User: The target is a ubiquitin-like domain-containing protein from Galdieria.

Target sequence: MGIPLTCQGEVQAPRKGASLYVELWVTDEFGNRARFKLKRRCPLWVLFEAYCSRRKLTGDMKFLFAGREVSPLDTPEVLNMSDVDSLIALPQHCLVV

Starting antibody Fv: VH: QVQLVQSGAEVKKPGASVKVSCKASGYTLSSNFMHWVRQAPGQGLEWIGKINYYSGRTHFNQKFEDRATLTVDRSTSTVYMELSSLRSEDTAVYYCAKSGSGGLAYWGQGTTVTVSS VL: DIQMTQSPSSLSASVGDRVTITCRTSGNVGNELAWYQQKPGKAPKLLIYNANNLADAVPSRFSGSGSGTDYTLTISSLQPEDFATYYCQHSGGISDTFGGGTKVEIK

Computed backbone of the complex, before any changes:
């Protein structure tokens, strides 16, 4: 999907130069990957919901970046995420080592 | 500490609706869903449904799907459950509950809803 | 939806007894199984999550076991405060249903 996720209340304007967007991968425990594009200031729960909707997931999920659980209110900007960074999606009950 | 505080008891007539609130404080990072569970007098626990606190996405027990509505107001940290077309068998204690590491670790105090003619 | 069948529906026991309660699921729940204790007039209290993990501040006499479709809650030595109703639940599925409950009474 090349269409970016939309954050509530933001006006999207095309801008030349430094990207306001980041493309991130979400990978499950089986190695399946999905790609998403979102604004760097977008709260990550928007990404989590898009992922769960695409995968038809109904249970509690946790998402990891660099081995750490990500808060729903974190943003790619706050976490200093770059294009091609990946999050790991796990069911809530899975332990992280 | 996570705390869930529910609105007070309700008495309703058949055919009416009831809206129960659940205000949350002290969140965990590991759970995004608020659950609703009811218990009729002398009966077991019955799962009604759940709502994602951030996205508002909902899932329901099929029994309640056409009568129950769940909503979230993040500005007040409050989740609402509305049940319409009430019948006497809807008389129950209604709980909100939230997951910890895996199960429903946090429960509201319960809201008694009585439906009588 | 996954059906949850608890047995027995009730039992009578004495302080010090070993108590075993079973929960059979209609499909594999992948250890997404929780156990709760409920006393009259109170909200349920989580005892076990993920089939065999003890919740915070729960005495070690409580344990959970099982996999697939068959799960067991065990109280190794029943105490006076353990007389209550116990429920299993499939948590994390499409419909997070409860078992019918097992009432543990004083003999």
């Amino acid at each position: 999907m090349g269409i970016p996720l939309t954050c509530q209340g933001e006006v999207q304007a095309p801008r030349k130069g430094a990207s306001l967007y980041v493309e991130l991968w979400v990978t499950d425990e089986f190695g399946n990957r999905a790609r998403f594009k979102l604004k760097r200031r977008c709260p990550l729960w928007v990404l989590f919901e898009a992922y769960c909707s695409r995968r038809k997931l109904t249970g509690d999920m946790k998402f990891l970046f660099a081995g750490r659980e990500v808060s729903p209110l974190d943003t790619p900007e706050v976490l200093n995420m770059s294009d091609v960074d990946s999050l790991i999606a796990l069911p809530q009950h899975c332990l992280v080592v | 500490q996570v705390q869930l505080v529910q609105s007070g008891a309700e008495v309703k007539k058949p055919g009416a609706s009831v809206k129960v609130s659940c205000k949350a404080s002290g969140y965990t990072l590991s759970s995004n869903f608020m659950h609703w569970v009811r218990q009729a007098p002398g009966q077991g626990l019955e799962w009604i449904g759940k709502i994602n606190y951030y996205s508002g996405r909902t899932h329901f027990n099929q029994k309640f799907e056409d009568r129950a509505t769940l909503t979230v107001d993040r500005s007040t940290s409050t989740v609402y459950m509305e049940l319409s077309s009430l019948r006497s068998e809807d008389t129950a204690v209604y709980y909100c509950a939230k997951s910890g590491s895996g199960g429903l670790a946090y429960w509201g105090q319960g809201t008694t809803v009585t439906v009588s003619s | 939806d996954i059906q949850m069948t608890q047995s027995p529906s009730s039992l009578s026991a004495s302080v010090g007894d070993r108590v075993t309660i079973t929960c059979r699921t209609s499909g594999n729940v992948g250890n997404e199984l929780a156990w709760y204790q409920q006393k009259p007039g109170k909200a349920p209290k989580l005892l076990i999550y993920n089939a065999n993990n003890l919740a915070d501040a729960v005495p070690s006499r409580f344990s959970g076991s099982g996999s697939g479709t068959d799960y067991t809650l065990t109280i190794s030595s029943l105490q006076p405060e353990d007389f209550a109703t116990y429920y299993c639940q499939h948590s994390g599925g499409i419909s997070d249903t409860f078992g019918g409950g097992t009432k543990v009474e004083i003999k």

Expert: Every structure and binding effect described here is predicted by computation rather than measured.

User: Numbering each chain sequentially, with H: for heavy, L: for light and no prefix for the target, what does H:S101H do?

Expert: H:S101, in CDR-H3, only grazes Q92 and H93. Predicted binding is essentially unchanged, so the starting Fv remains the working design. Histidine engages those residues no better than serine.

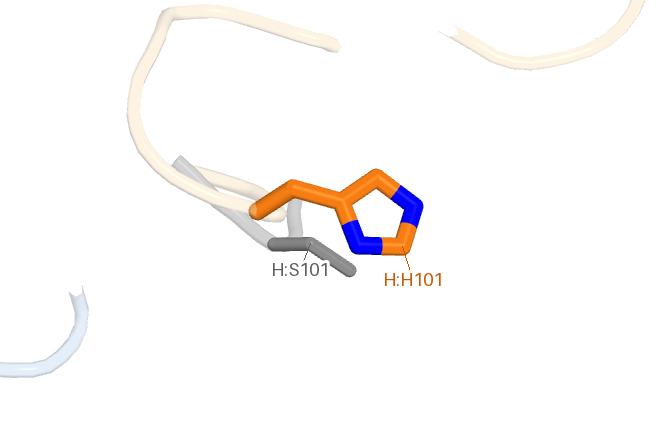
H:S101H is shown with the old side chain gray and the new one orange; target residues, blue elsewhere, are too distant to draw. Here and below, any dashes link polar atoms that lie close in one sampled model; only those that persist from model to model count as bonds in the text.

User: What about H:N52R with L:I94Q?

Expert: H:N52, in CDR-H2, hardly reaches E49, while L:I94, in CDR-L3, rests against T58 and makes a backbone hydrogen bond to it. The pair gives a large predicted gain and becomes the working design. H:R52 forms a salt bridge with E49 and lies against C52, L:Q94 nearly lets go of T58, and contacts with D60 and H93 appear elsewhere. The new charge pairing is a plausible cause, though neither mutation is tested alone.

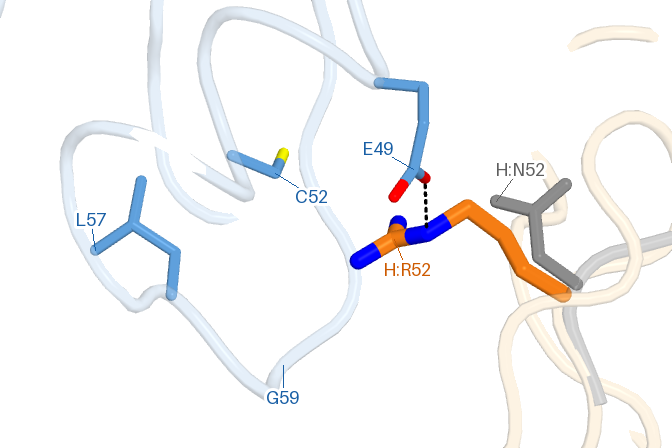
H:N52R is shown with E49, C52, L57 and G59.

User: How does H:Y54K fare?

Expert: H:Y54, in CDR-H2, sits against W45, P72 and L73. This mutant is predicted to bind far more weakly and is dropped. Its bound structure is uncertain, but a flexible, charged lysine probably suits that hydrophobic patch poorly.

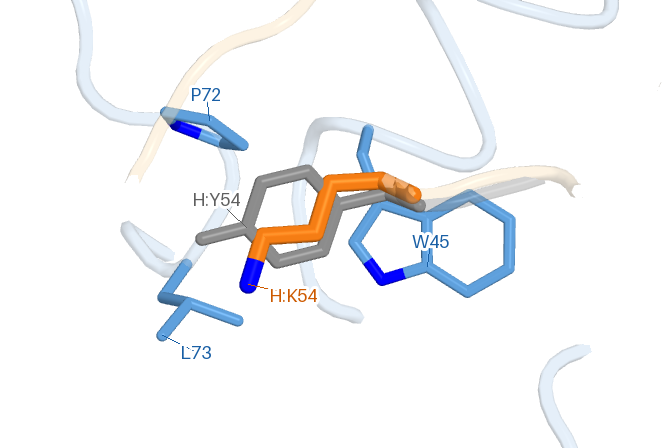
H:Y54K is overlaid on the earlier design's pose beside W45, P72 and L73.

User: And H:Y54E with L:N50V?

Expert: H:Y54 covers that same patch, and L:N50, in CDR-L2, touches H93. The result is a large predicted loss, so neither is kept. L:V50 still meets H93, but H:E54 retains only W45, and H:R52 leaves C52. Trading a ring for a charge on a nonpolar surface may be the main cost, although the valine could contribute.

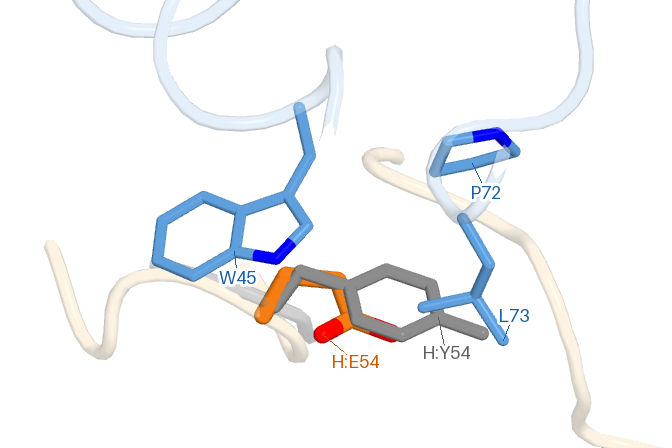
H:Y54E is shown with W45, P72 and L73.

User: What happens with H:N32L and H:R52N?

Expert: H:N32, in CDR-H1, touches D60 and hydrogen-bonds to the M61 backbone, while H:R52 engages E49 and C52. The mutant underperforms badly in silico and is set aside. H:L32 reaches F48 and P72, and H:N52 hydrogen-bonds to E49, but the salt bridge from that position disappears, as do some contacts with H93 and T58. The new nonpolar contacts apparently cannot make up the difference.

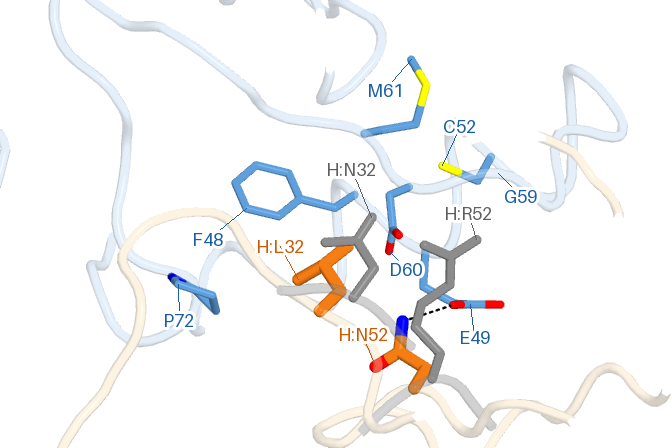
H:N32L and H:R52N are shown with F48, E49, C52, D60, M61 and P72.

User: What does H:L29H do?

Expert: H:L29, in CDR-H1, just brushes P72. The mutant outperforms the working design in silico and replaces it. Histidine only skims S71 and P72, so the contacts do not explain the gain.

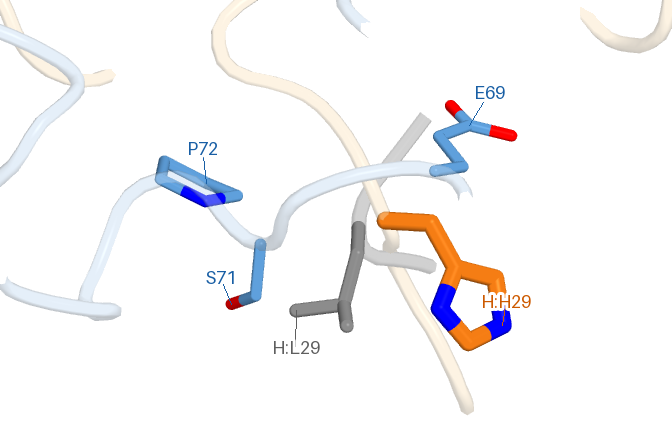
H:L29H is shown with E69, S71 and P72.

User: And L:G92Y?

Expert: L:G92, in CDR-L3, hydrogen-bonds through its backbone to T58 and G59. This mutation brings a predicted loss, and glycine stays. Tyrosine finds no lasting target contact, although L:E32 picks up H93 and L:Q94 bonds to T58. Glycine may allow a loop shape that a bulky residue disturbs.

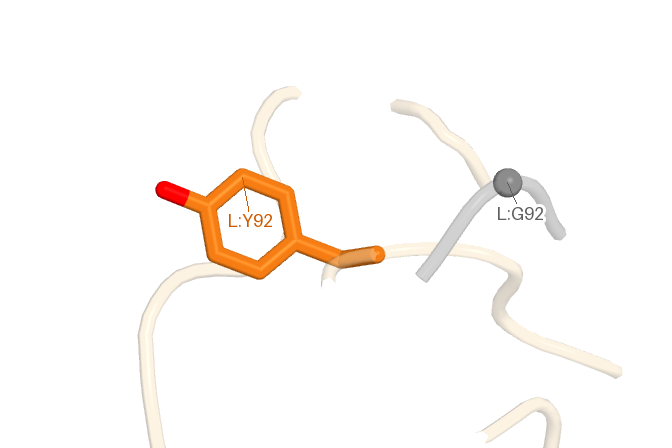
L:G92Y is shown with the old binder overlaid on the new pose and no target residue near enough to draw.

User: How about H:F33Y with H:R52S?

Expert: H:F33, in CDR-H1, lies over T58 and G59 and makes a backbone hydrogen bond to D60. H:R52 contacts E49 and C52 and bonds to the L57 and G59 backbones. The predicted loss is large, and both are discarded. No reliable structure emerges. Serine lacks arginine's reach and charge, and the added hydroxyl might crowd the target loop, but these effects cannot be separated.

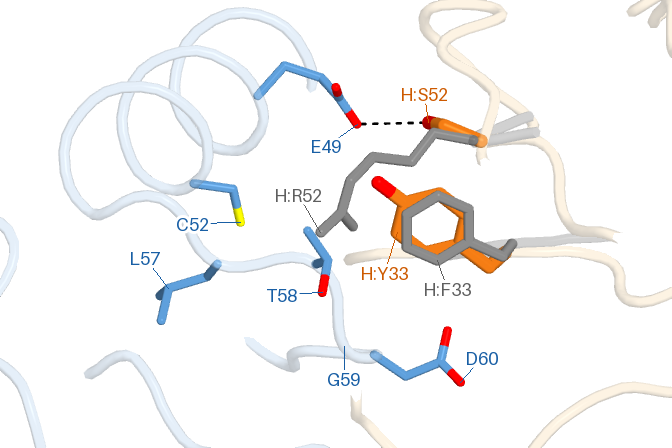
H:F33Y and H:R52S are shown with E49, C52 and L57 through D60.

User: What about H:Y54L with H:R57Q?

Expert: H:Y54 covers W45, P72 and L73, while H:R57, also in CDR-H2, forms a salt bridge with E49 and a hydrogen bond with S53. The mutant is predicted to bind much more weakly, so the working design stands. It cannot be placed on the target with confidence. Leucine may be an inadequate substitute for a broad ring, though removing a positive charge could also matter.

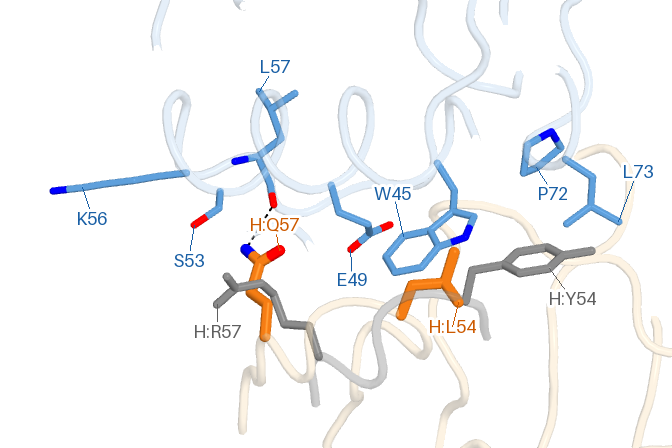
H:Y54L and H:R57Q are shown with W45, E49, S53, P72 and L73.

User: What does H:F33L do?

Expert: H:F33 spans T58 and G59, with its backbone bonded to D60. Leucine causes a large predicted loss and is not kept. It touches only D60, and neighbouring H:N32 gives up D60, M61 and Q92 while bonding to E49. The flat ring probably both covers the target loop and positions CDR-H1.

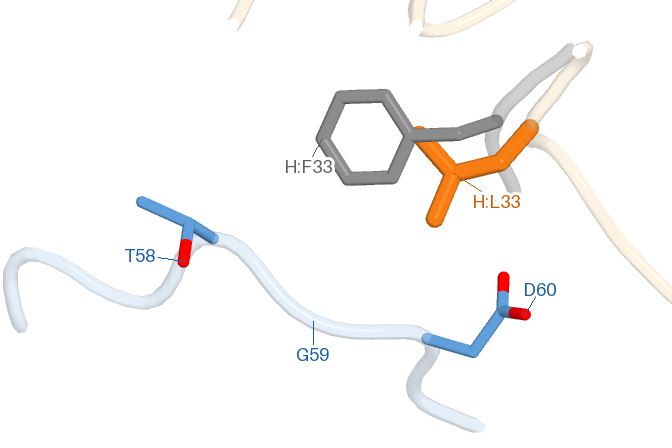
H:F33L is shown with T58, G59 and D60.

User: And H:N32F?

Expert: H:N32 touches D60 and hydrogen-bonds to Q92 and the M61 backbone. The mutant underperforms in silico and is dropped. Phenylalanine merely grazes D60. New bonds to E69 and Q92 form elsewhere, but CDR-H2 loses some packing against W45, E49 and L73. Asparagine's hydrogen bonds seem to be lost without enough compensation.

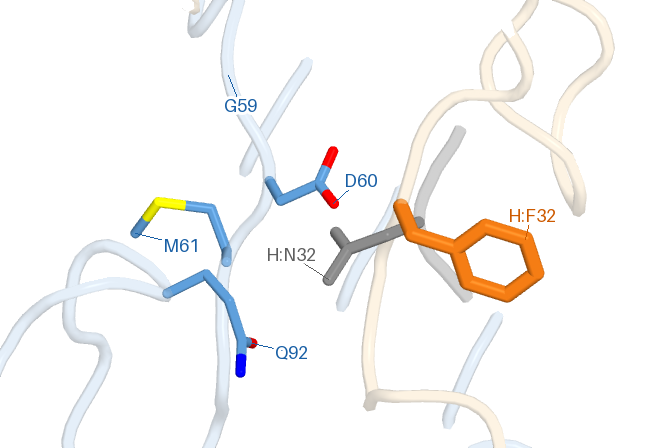
H:N32F is shown with G59, D60, M61 and Q92.

User: How does H:R57K compare?

Expert: H:R57 pairs with E49 and bonds to S53. The mutation is about neutral in silico, and arginine stays. Lysine scarcely reaches E49, which suggests those direct contacts are dispensable, perhaps because the positive charge remains and H:R52 also pairs with E49.

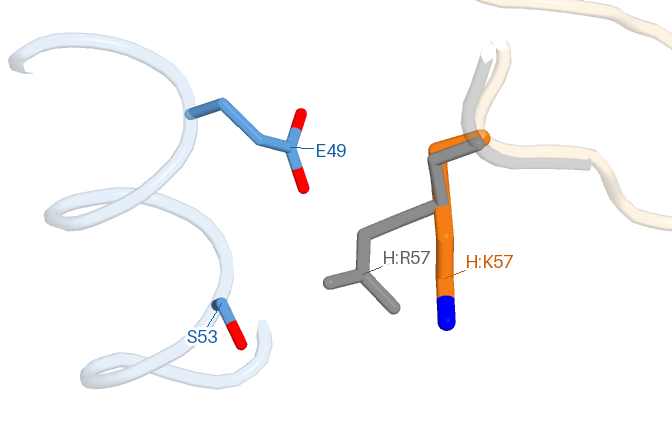
H:R57K is shown with E49 and S53.

User: What happens with H:N32D and L:G93M?

Expert: H:N32 contacts D60, M61 and Q92, and L:G93, in CDR-L3, makes a backbone hydrogen bond to T58. A large predicted loss rules out the pair. L:M93 keeps that bond and adds contacts with L57, M61 and P91, but H:D32 puts a negative charge beside D60, and the CDR-H2 arginines lose bonds to G59 and S53. Repulsion is a likely factor, though methionine's share is unknown.

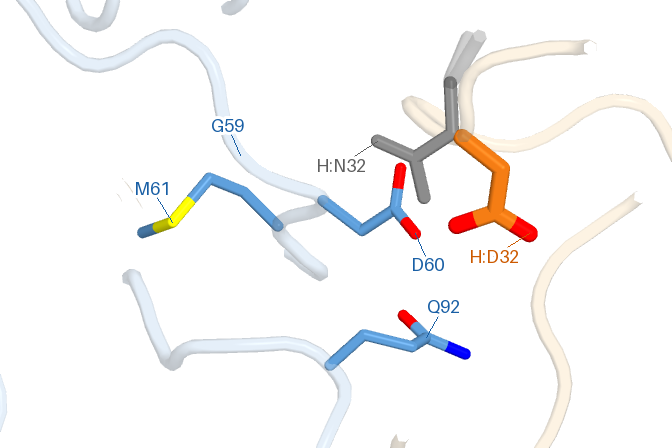
H:N32D is shown with G59, D60, M61 and Q92.

User: What about H:S31Y with H:N32Y?

Expert: H:S31, in CDR-H1, touches only P72, while H:N32 contacts D60, M61 and Q92. This mutant is predicted to bind more tightly and becomes the working design. H:Y31 nestles among W45, F48, E49, C52, M61, F63 and P72, hydrogen-bonding to E49 and, backbone to backbone, to M61. H:Y32 hardly meets D60. H:H29 gains E69 and V70, while CDR-H2 sheds some contacts with C52, L57 and T58. Filling this largely hydrophobic pocket plausibly outweighs the lost bonds, but neither mutation is tested separately.

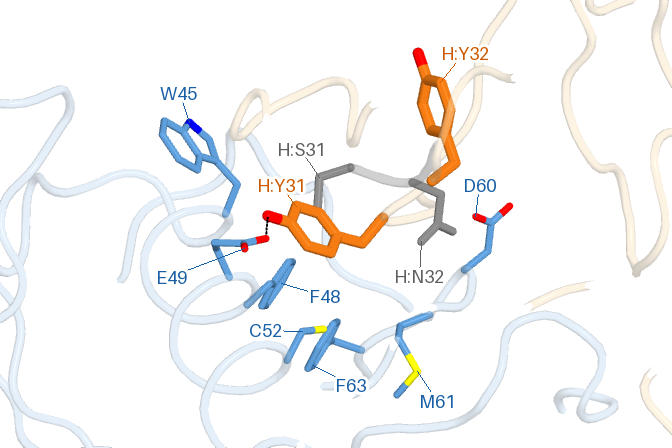
H:S31Y and H:N32Y are shown with W45, F48, E49, C52, D60, M61 and F63.

User: And H:Y54A with H:S99D?

Expert: H:Y54 still rests on W45, P72 and L73, and H:S99, in CDR-H3, hydrogen-bonds to D60. The mutant underperforms by a wide margin in silico and is discarded. There is no dependable structure, but alanine probably leaves the patch uncovered, and aspartate may repel D60.

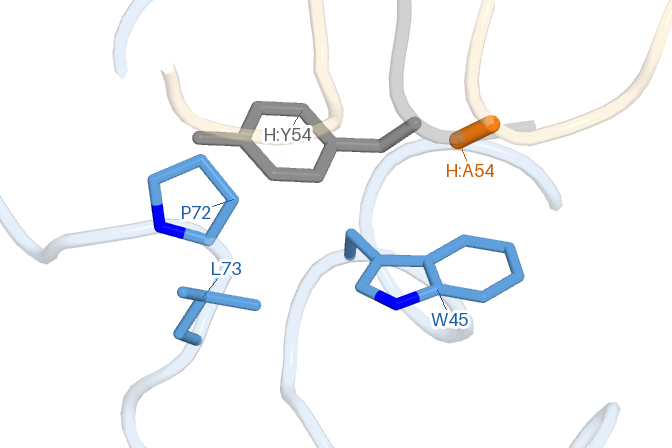
H:Y54A is shown with W45, P72 and L73.

User: Which design is best overall?

Expert: The one carrying H:L29H, H:S31Y, H:N32Y, H:N52R and L:I94Q. It is predicted to bind far more tightly than the starting Fv, with a confidently modelled interface.

Final sequence: VH: QVQLVQSGAEVKKPGASVKVSCKASGYTHSYYFMHWVRQAPGQGLEWIGKIRYYSGRTHFNQKFEDRATLTVDRSTSTVYMELSSLRSEDTAVYYCAKSGSGGLAYWGQGTTVTVSS VL: DIQMTQSPSSLSASVGDRVTITCRTSGNVGNELAWYQQKPGKAPKLLIYNANNLADAVPSRFSGSGSGTDYTLTISSLQPEDFATYYCQHSGGQSDTFGGGTKVEIK

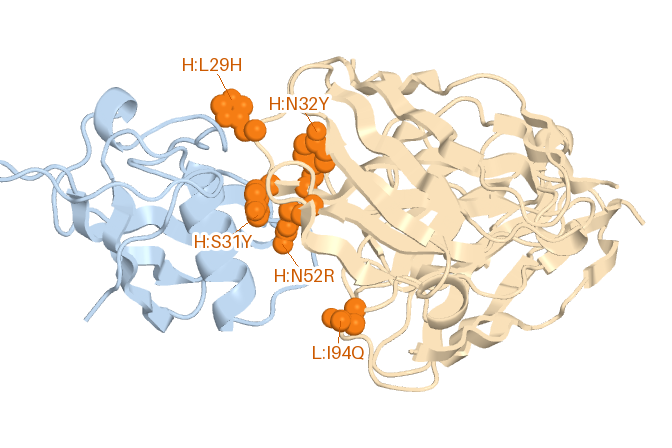
The final complex shows the target in pale blue and the binder in pale orange, with mutated side chains as orange spheres.

User: What does this target want from a binder?

Expert: The predictions favor aromatic side chains at three sites: H:Y31 in the pocket around F48, M61 and F63, H:F33 over T58 and G59, and H:Y54 on W45, P72 and L73. Single mutations support the latter two, while the evidence for H:Y31 comes from a pair. Histidine is preferred to leucine at H:29, for unclear reasons.

They also favor positive charge and hydrogen-bond donors around E49, supplied by H:R52, H:S55 and either arginine or lysine at H:57. Small residues serve the target's loops, with H:S99 bonding to D60 and the backbones of L:G92 and L:G93 bonding to T58.

The modelled losses argue against charged residues at H:54, leucine at H:33 and a bulky ring at L:92. More tentatively, avoid acidic side chains near D60, and avoid giving up hydrogen bonds at H:32 unless substantial new contacts replace them.